# Substitutions in an antibody Fv against a Bdellovibrio toxin

The target is a toxin from Bdellovibrio, possibly a single domain of it: MKRINADKNRKIQRERGHSIEEVVTEGVLLDVRANPKYPKQFVEIYFFKDYVWAVVTAEDPERYITMYKSRKLKKEYGL

The starting Fv, with heavy chain (HC) and light chain (LC) each numbered sequentially: VH: QVQLQQPGTDLVKPGASVKLSCKASGYTFTDYLMHWVKQRPGQGLEWIGNIHLVLGVTNQNEKFKNKATLTVDKSSSTAYMHLSSLTSEDSAVYYCAILDYLDLYWGQGTTLTVSS VL: DIVMTQSQKFMSTSVGDRVSVTCKASQNKELTVAWYQQKPGQSPKALIYSHDSRHSGVPDRFTGSGSGTDFTLTISDVQSEDLTEYFCEQQKGTVRTFGGGTKLEIK

Predicted structure:
Amino acid sequence: MKRINADKNRKIQRERGHSIEEVVTEGVLLDVRANPKYPKQFVEIYFFKDYVWAVVTAEDPERYITMYKSRKLKKEYGL
Amino acid sequence: QVQLQQPGTDLVKPGASVKLSCKASGYTFTDYLMHWVKQRPGQGLEWIGNIHLVLGVTNQNEKFKNKATLTVDKSSSTAYMHLSSLTSEDSAVYYCAILDYLDLYWGQGTTLTVSS
Amino acid sequence: DIVMTQSQKFMSTSVGDRVSVTCKASQNKELTVAWYQQKPGQSPKALIYSHDSRHSGVPDRFTGSGSGTDFTLTISDVQSEDLTEYFCEQQKGTVRTFGGGTKLEIK
């Protein structure tokens, strides 16, 4: 499991009702994309609880940065 | 490590249809998207589309919307690409490829020849 | 629709040289660019992802660079096994587009 900033994770869980850990362990991975603005960052795209979640990750060190729901991505993947 | 098996060749007549297969095996999946790519001699690589091996959802190049249909049989871990109304323009090598997080693994390709 | 153009279909070089393969996008859309190598009779092999990141096991002599619309794969100290074909690829959303390819040949 990649590391995450505890304050960020608590904010996400409070605002979204789910933690990054829940989404990455219980969700279905749809895709992984590179982030063109931040080349050492990636977006893991999950389907979880009828939503599509973007989980932003980084290399060096390997970590989770943030997570958000995306209606745009849900439409892109035909869900 | 994932491995992709494709038949080496297929010979078909113009106007027919064909169903090309790609069997996935091995267990290191972090991304379930399987891509299909066409390569005609001297014309480079052309992305046809992808399919999610678990959910069955697809994304497709609009150029191939009426030519190619992507499906998956989860019980056999086999993806299929159905090509319809074949012409000589469809003669090509067709690759499946799967992204395992940061690495892309390609099958060996199927050489499709459409000839009378 | 984004078109990826590799303006040189063929390039001549020699073992030991430094050569740069170029790829130009038709639009500046914050693309994610990758590079692939294809040897005769073989399937493509990924070399570079995210413009400049080298895949595991790819020799250090392969370097990706570029931004905006102009992208480059540079091969330093060219080896005989490098005299083959190279493709760029862009990704935007779920759509992927390949360049037409550049074949490196012996001078």

All structures and binding effects here come from computation, not experiment.

## Design 1

HC p.Thr30Ala/p.Asn59Tyr/p.Leu99Tyr alters three lightly engaged residues: Thr30 grazes target Leu29, Asn59 target Glu76 and Tyr77, and Leu99 target Val32. The binder bearing these substitutions is predicted to stick less well than the starting Fv, which remains the template, the best design so far. No reliable pose emerges, so the cause is unclear.

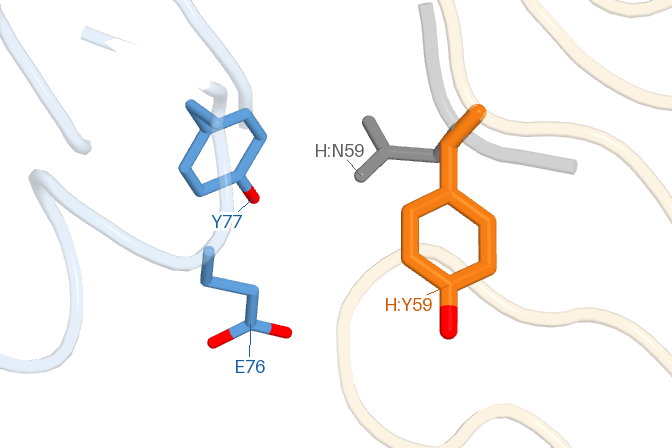
HC p.Asn59Tyr beside target Glu76 and Tyr77, with the old side chain gray, the new one orange and target residues blue. These views use one predicted model apiece and draw its polar contacts as dashes; the text goes by what most predictions agree on, which may be fewer bonds.

## Design 2

In HC p.Asp31Arg with LC p.Gln91Arg, the outgoing aspartate sits near the like-charged target Asp31, while the glutamine brushes target Asp31 and Arg33. Predicted binding appears greatly enhanced, and this becomes the template. Neither arginine makes a steady contact, but HC Leu55 gains target Phe47 and LC Thr32 gains target Pro36. Relief of charge repulsion may contribute, though neither substitution is tested alone.

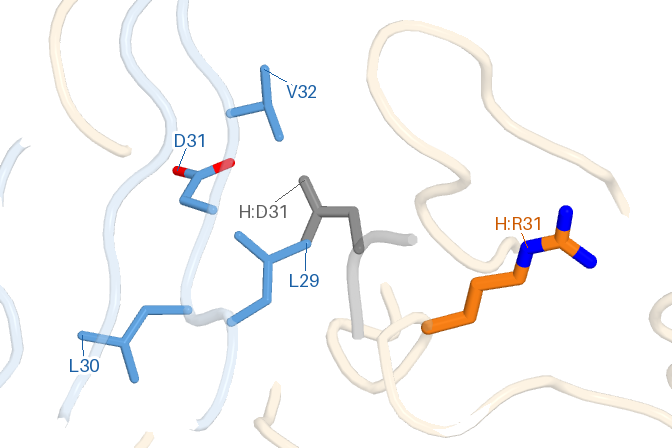
HC p.Asp31Arg with target Leu29, Leu30, Asp31 and Val32.

## Design 3

Next come HC p.Leu99Lys/p.Tyr101Phe and LC p.Ser50Leu. Leu99 rests against target Asp31, and Ser50 skims target Ala34, Pro39 and Phe42. Tyr101, in CDR-H3, lies against target Val32 and Glu44 and hydrogen-bonds to Glu44 and Thr57. Predicted affinity decreases relative to the template.

Lys99 forms a salt bridge with target Asp31, and Leu50 meets target Ala34 and Pro36. However, Phe101 lacks the hydroxyl for tyrosine's hydrogen bonds, and LC Tyr49 loses its bond to target Glu59. These losses may outweigh the gains.

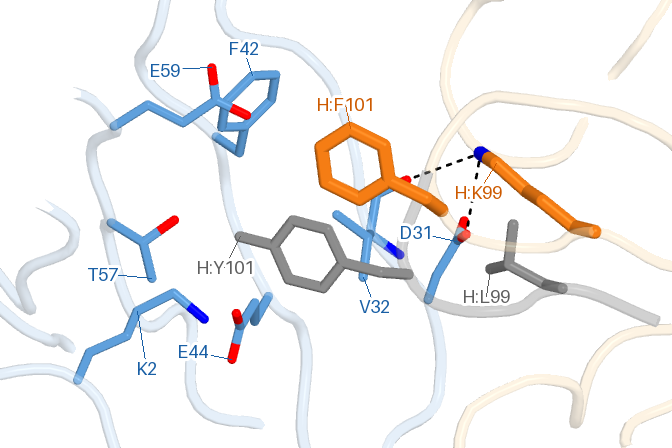
HC p.Leu99Lys/p.Tyr101Phe with target residues including Asp31, Val32, Glu44 and Thr57.

## Design 4

HC p.Arg31Thr with LC p.Ser53Arg replaces an arginine with no steady partner and a serine just within reach of target Glu59. This variant is expected to bind far less avidly than the template. It has no dependable pose, so contacts cannot tell us which substitution is responsible.

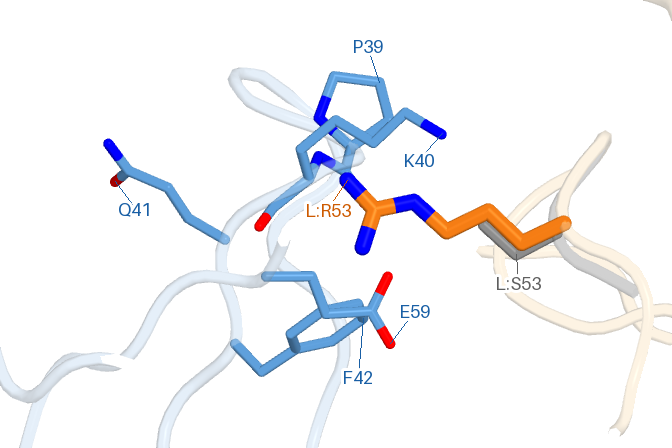
LC p.Ser53Arg overlaid on the template's pose, near target Pro39, Lys40, Phe42 and Glu59.

## Design 5

Here HC p.Leu102Pro joins LC p.Glu30Asp/p.Leu31Glu. Leu102 nestles against target Val32, Arg33 and Phe42, and both LC residues graze target Pro36. The swap is expected to leave a much weaker binder.

Although LC Asp30 settles against target Pro36, Pro102 holds no steady contact, and neighbouring HC Tyr101 loses target Glu44. Proline restricts the backbone and may reshape CDR-H3.

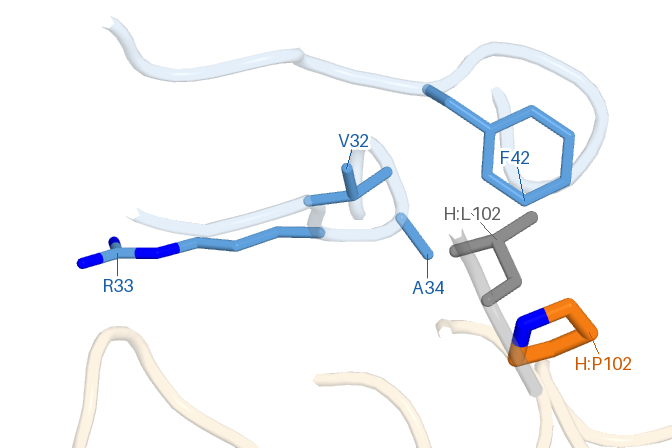
HC p.Leu102Pro with target Val32, Arg33, Ala34 and Phe42.

## Design 6

HC p.Leu33Asn/p.Asp103Ser changes a leucine lying against target Asp31 and an aspartate with no steady partner. The resulting binder is predicted to stick far less well than the template.

Asn33 hydrogen-bonds to the backbone of target Leu30, but HC Leu99 loses target Asp31 and HC Tyr101 loses target Glu44. HC Asp100 also approaches target Asp31, suggesting that CDR-H3 shifts into a repulsive position.

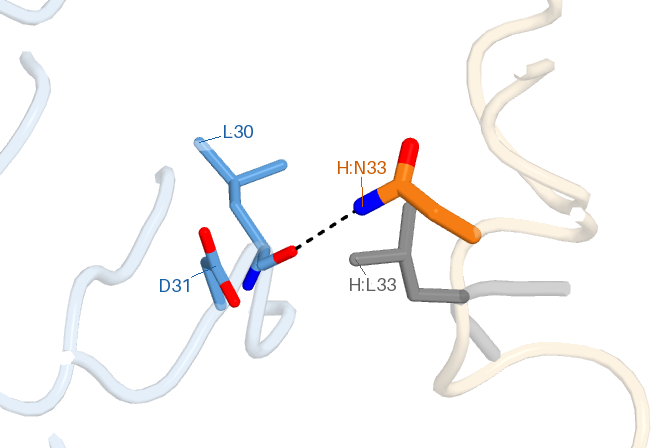
HC p.Leu33Asn with target Leu30 and Asp31.

## Design 7

HC p.Leu33Tyr comes with LC p.Ser50His/p.Thr94Asn. In the template, Leu33 contacts target Asp31, Ser50 skims target Ala34, Pro39 and Phe42, and Thr94 leans on target Glu76 and Tyr77. Modelled binding appears greatly diminished. Larger side chains could crowd the interface, but there is no trustworthy pose to confirm this.

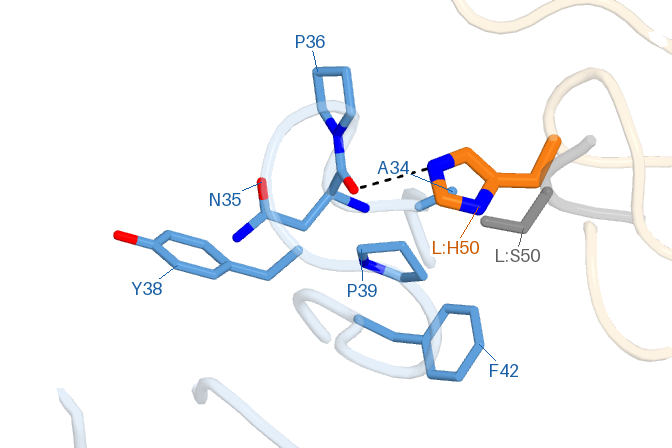
LC p.Ser50His with target residues including Ala34, Pro36, Pro39 and Phe42.

## Design 8

The substitutions are HC p.Leu55Ser/p.Asn59Phe and LC p.Thr94Ser. Leu55 sits against target Val28, Phe47 and Leu79. Asn59 brushes target Glu76 and Tyr77, which Thr94 contacts more fully. Predicted affinity falls steeply, and the pose is uncertain. Both serines remove nonpolar surface, a plausible cost, especially at the hydrophobic patch around HC position 55.

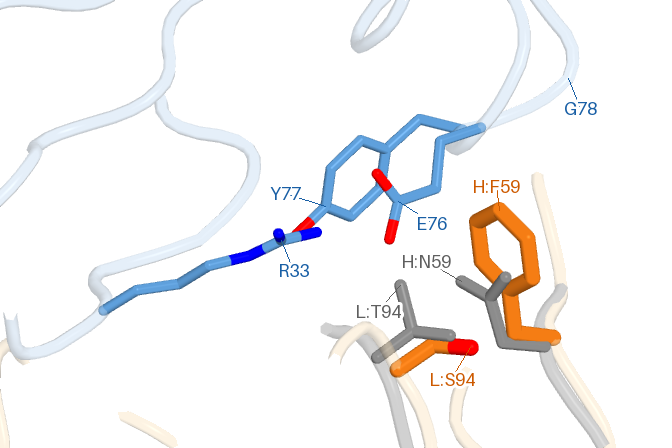
LC p.Thr94Ser and HC p.Asn59Phe overlaid on the template's pose, near target Arg33, Glu76, Tyr77 and Gly78.

## Design 9

HC p.Val57Met/p.Leu102Asn is paired with LC p.Ser53Glu. Val57 contacts target Leu79, Leu102 contacts target Val32, Arg33 and Phe42, and Ser53 grazes target Glu59. The variant is predicted to bind much less avidly than the template.

No convincing pose is found. As chemical guesses, Glu53 could repel target Glu59, and Asn102 may suit its largely nonpolar surroundings poorly.

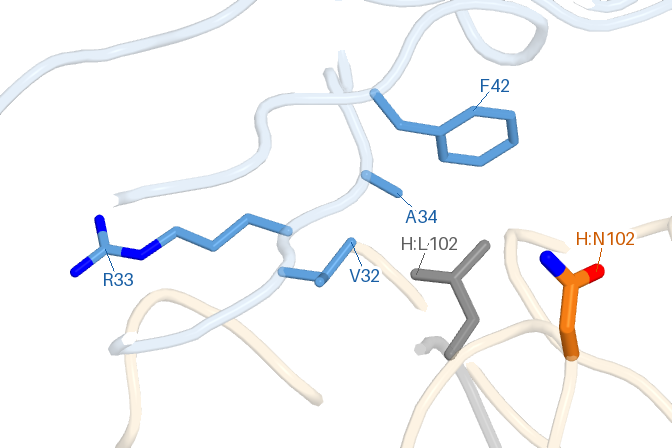
HC p.Leu102Asn overlaid on the template's pose, near target Val32, Arg33, Ala34 and Phe42.

## Design 10

HC p.Phe29His and LC p.Glu30Tyr affect residues that only graze target Gly27 and Pro36, respectively. Swapping them in is predicted to weaken the binder greatly. His29 has no steady partner and Tyr30 still skims Pro36, so contacts explain little. Phe29 commonly supports CDR-H1 from within, and that support may be lost.

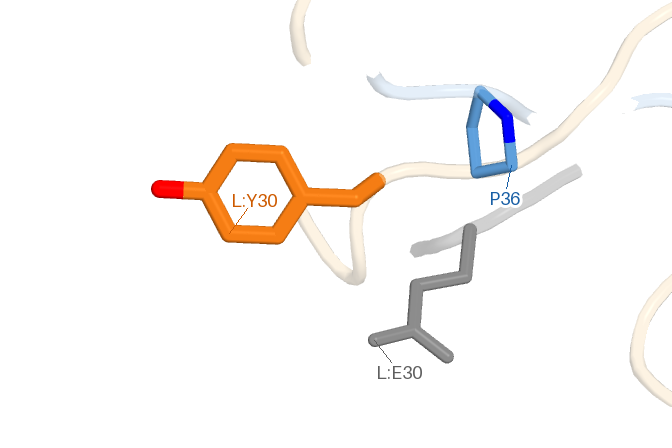
LC p.Glu30Tyr beside target Pro36.

## Design 11

This design combines HC p.Leu33Asn/p.Leu99Gln with LC p.Ser53Arg. Both leucines lie against target Asp31, and the serine grazes target Glu59. The binder is predicted to stick better than the template and replaces it.

Asn33 hydrogen-bonds to the backbone of target Leu30, Gln99 bonds to target Asp31, and Arg53 forms salt bridges with target Glu59 and Asp60. LC Arg91 now pairs with target Asp31 and bonds to the Val32 backbone, despite nearby target Arg33. Polar partners probably suit these acids better. Asn33 and Arg53 also occur in designs 6 and 4, so accompanying substitutions evidently matter.

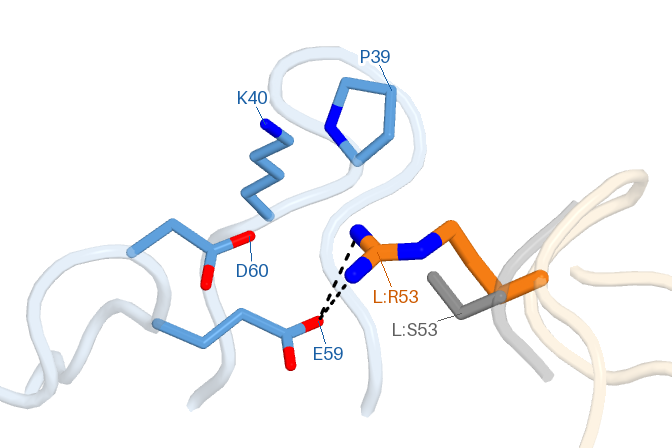
LC p.Ser53Arg with target Pro39, Lys40, Glu59 and Asp60.

## Design 12

HC p.Leu55Ile/p.Asn59Asp accompanies LC p.Arg91Leu. Leu55 contacts target Val28 and Phe47, Asn59 brushes target Glu76 and Tyr77, and Arg91 engages target Asp31 and Val32. Computed binding appears sharply diminished.

Ile55 shifts to target Leu30 and Leu79, Asp59 and Leu91 find no steady partners, and LC Thr94 loses target Glu76. Removing the salt bridge to target Asp31 is a likely contributor.

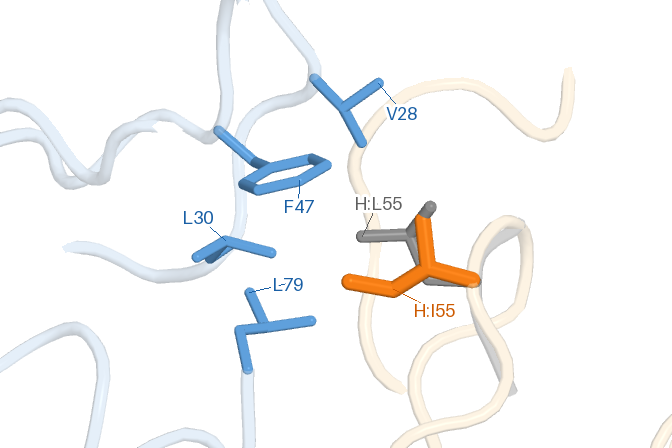
HC p.Leu55Ile with target Val28, Leu30, Phe47 and Leu79.

## Design 13

Consider HC p.Asn33Ile/p.Tyr101Trp with LC p.Thr32Arg. Asn33 bonds to the target Leu30 backbone, Tyr101 bonds to target Glu44 and Thr57, and Thr32 skims target Ala34 and Pro36. Predicted affinity decreases.

Arg32 gains backbone hydrogen bonds at target Asn35 and Pro36, but Ile33 and Trp101 keep only packing contacts. Like phenylalanine in design 3, tryptophan lies against target Val32 and Phe42 and misses Glu44, again suggesting that the tyrosine hydroxyl matters.

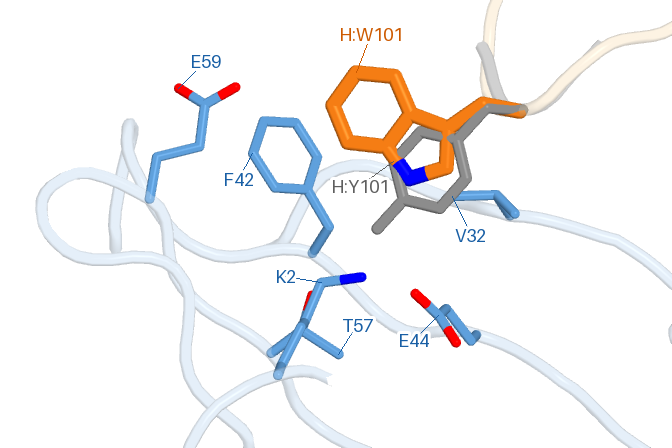
HC p.Tyr101Trp with target residues including Val32, Phe42, Glu44 and Thr57.

## Design 14

LC p.Arg53Phe/p.Gly93Asn/p.Thr94Ser replaces the arginine paired with target Glu59 and Asp60, a glycine grazing target Arg33 and Glu76, and the threonine against target Glu76 and Tyr77. The variant is predicted to bind less avidly than the template.

Phe53 rests against target Pro39 and Lys40, while Asn93 and Ser94 touch only lightly. LC Arg91 also disengages, so lost salt bridges at both acidic sites may explain the decline.

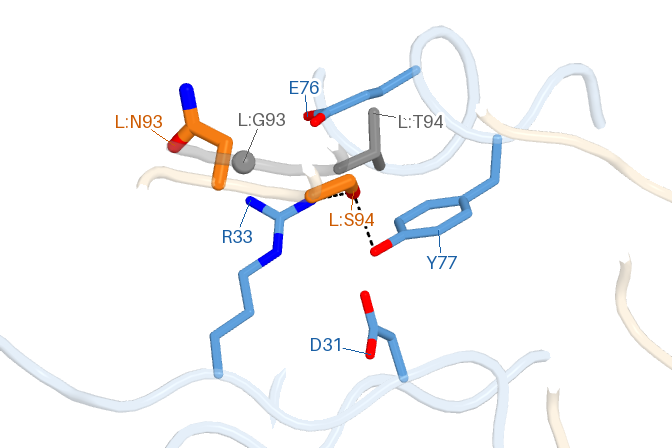
LC p.Gly93Asn/p.Thr94Ser with target Asp31, Arg33, Glu76 and Tyr77.

## Design 15

In HC p.Leu102Thr with LC p.Glu30Lys, the leucine contacts target Val32, Arg33 and Phe42, and the glutamate target Pro36. The swap is expected to leave an about equally good binder, and the template stands.

Lys30 merely grazes Pro36. Thr102 keeps target Val32 and Phe42, perhaps through its methyl group, and HC Tyr101 gains Phe42, which may compensate for the smaller side chain.

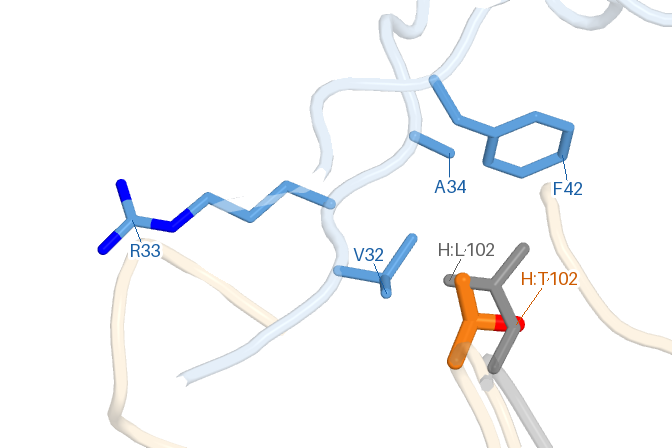
HC p.Leu102Thr with target Val32, Arg33, Ala34 and Phe42.

## Design 16

LC p.Glu30Arg/p.Leu31Tyr changes two CDR-L1 residues, the first resting on target Pro36 and the second brushing it. This binder is predicted to stick about as well as the template, which is kept. Both new side chains only skim Pro36, suggesting that this edge contributes little.

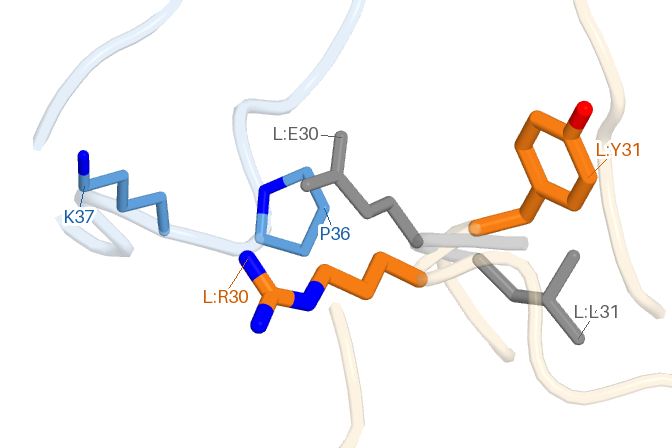
LC p.Glu30Arg/p.Leu31Tyr with target Pro36 and Lys37.

## Design 17

HC p.Asp103Leu joins LC p.Glu30Asp/p.Lys92His. Glu30 lies against target Pro36, while Asp103 and Lys92 have no steady partners. Predicted binding appears enhanced, making this the template.

Asp30 keeps Pro36, Leu103 and His92 remain unengaged, and LC Arg53 takes over target Phe42 from LC Tyr49. These contacts do not clearly explain the gain.

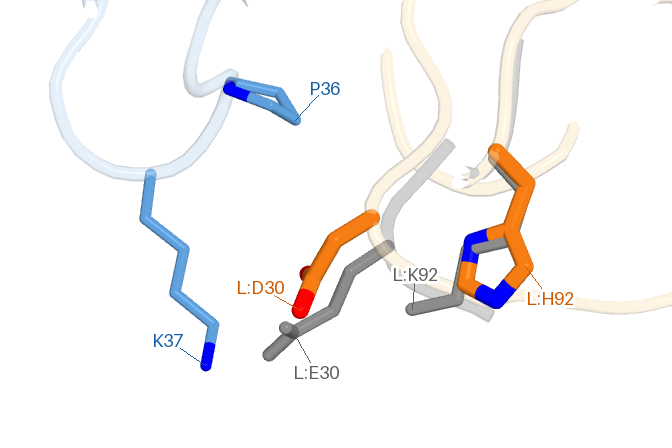
LC p.Glu30Asp/p.Lys92His with target Pro36 and Lys37.

## The best design and what the target wants

Design 17 is the best overall, with a confidently modelled interface and far better predicted binding than the start. It carries HC p.Asp31Arg/p.Leu33Asn/p.Leu99Gln/p.Asp103Leu and LC p.Glu30Asp/p.Ser53Arg/p.Gln91Arg/p.Lys92His.

Its sequence: VH: QVQLQQPGTDLVKPGASVKLSCKASGYTFTRYNMHWVKQRPGQGLEWIGNIHLVLGVTNQNEKFKNKATLTVDKSSSTAYMHLSSLTSEDSAVYYCAIQDYLLLYWGQGTTLTVSS VL: DIVMTQSQKFMSTSVGDRVSVTCKASQNKDLTVAWYQQKPGQSPKALIYSHDRRHSGVPDRFTGSGSGTDFTLTISDVQSEDLTEYFCEQRHGTVRTFGGGTKLEIK

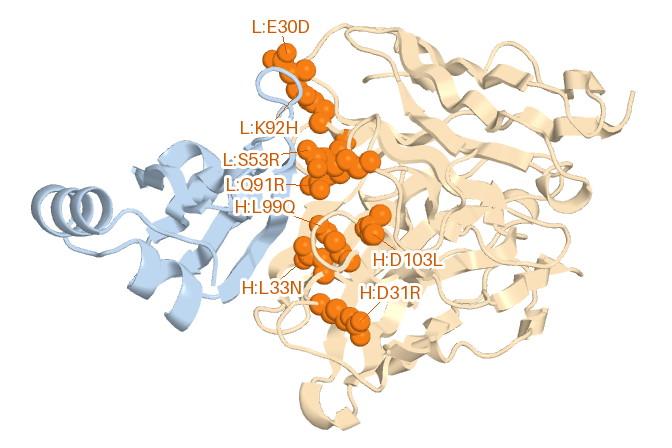
The final complex, with the target pale blue, the binder pale orange and side chains that differ from the start as orange spheres.

The predictions favor polar or positive partners for the target's acids: HC Gln99 and LC Arg91 for Asp31, LC Arg53 for Glu59, and the hydroxyl of HC Tyr101 for Glu44. HC His52 and Asn33 add hydrogen bonds to the backbone of target Leu29 and Leu30.

They also favor nonpolar contact from HC Leu55 at target Val28 and Phe47, HC Val57 at target Leu79, and LC Thr94 at target Glu76 and Tyr77. Leucine or threonine at HC 102 can cover target Val32 and Phe42, while LC 30 accepts either charge.

Because substitutions come in groups, the warnings are inferences. The predictions argue against acids near target Asp31 or Glu59, removing either LC arginine, replacing HC Tyr101 with another aromatic, and putting proline at HC 102.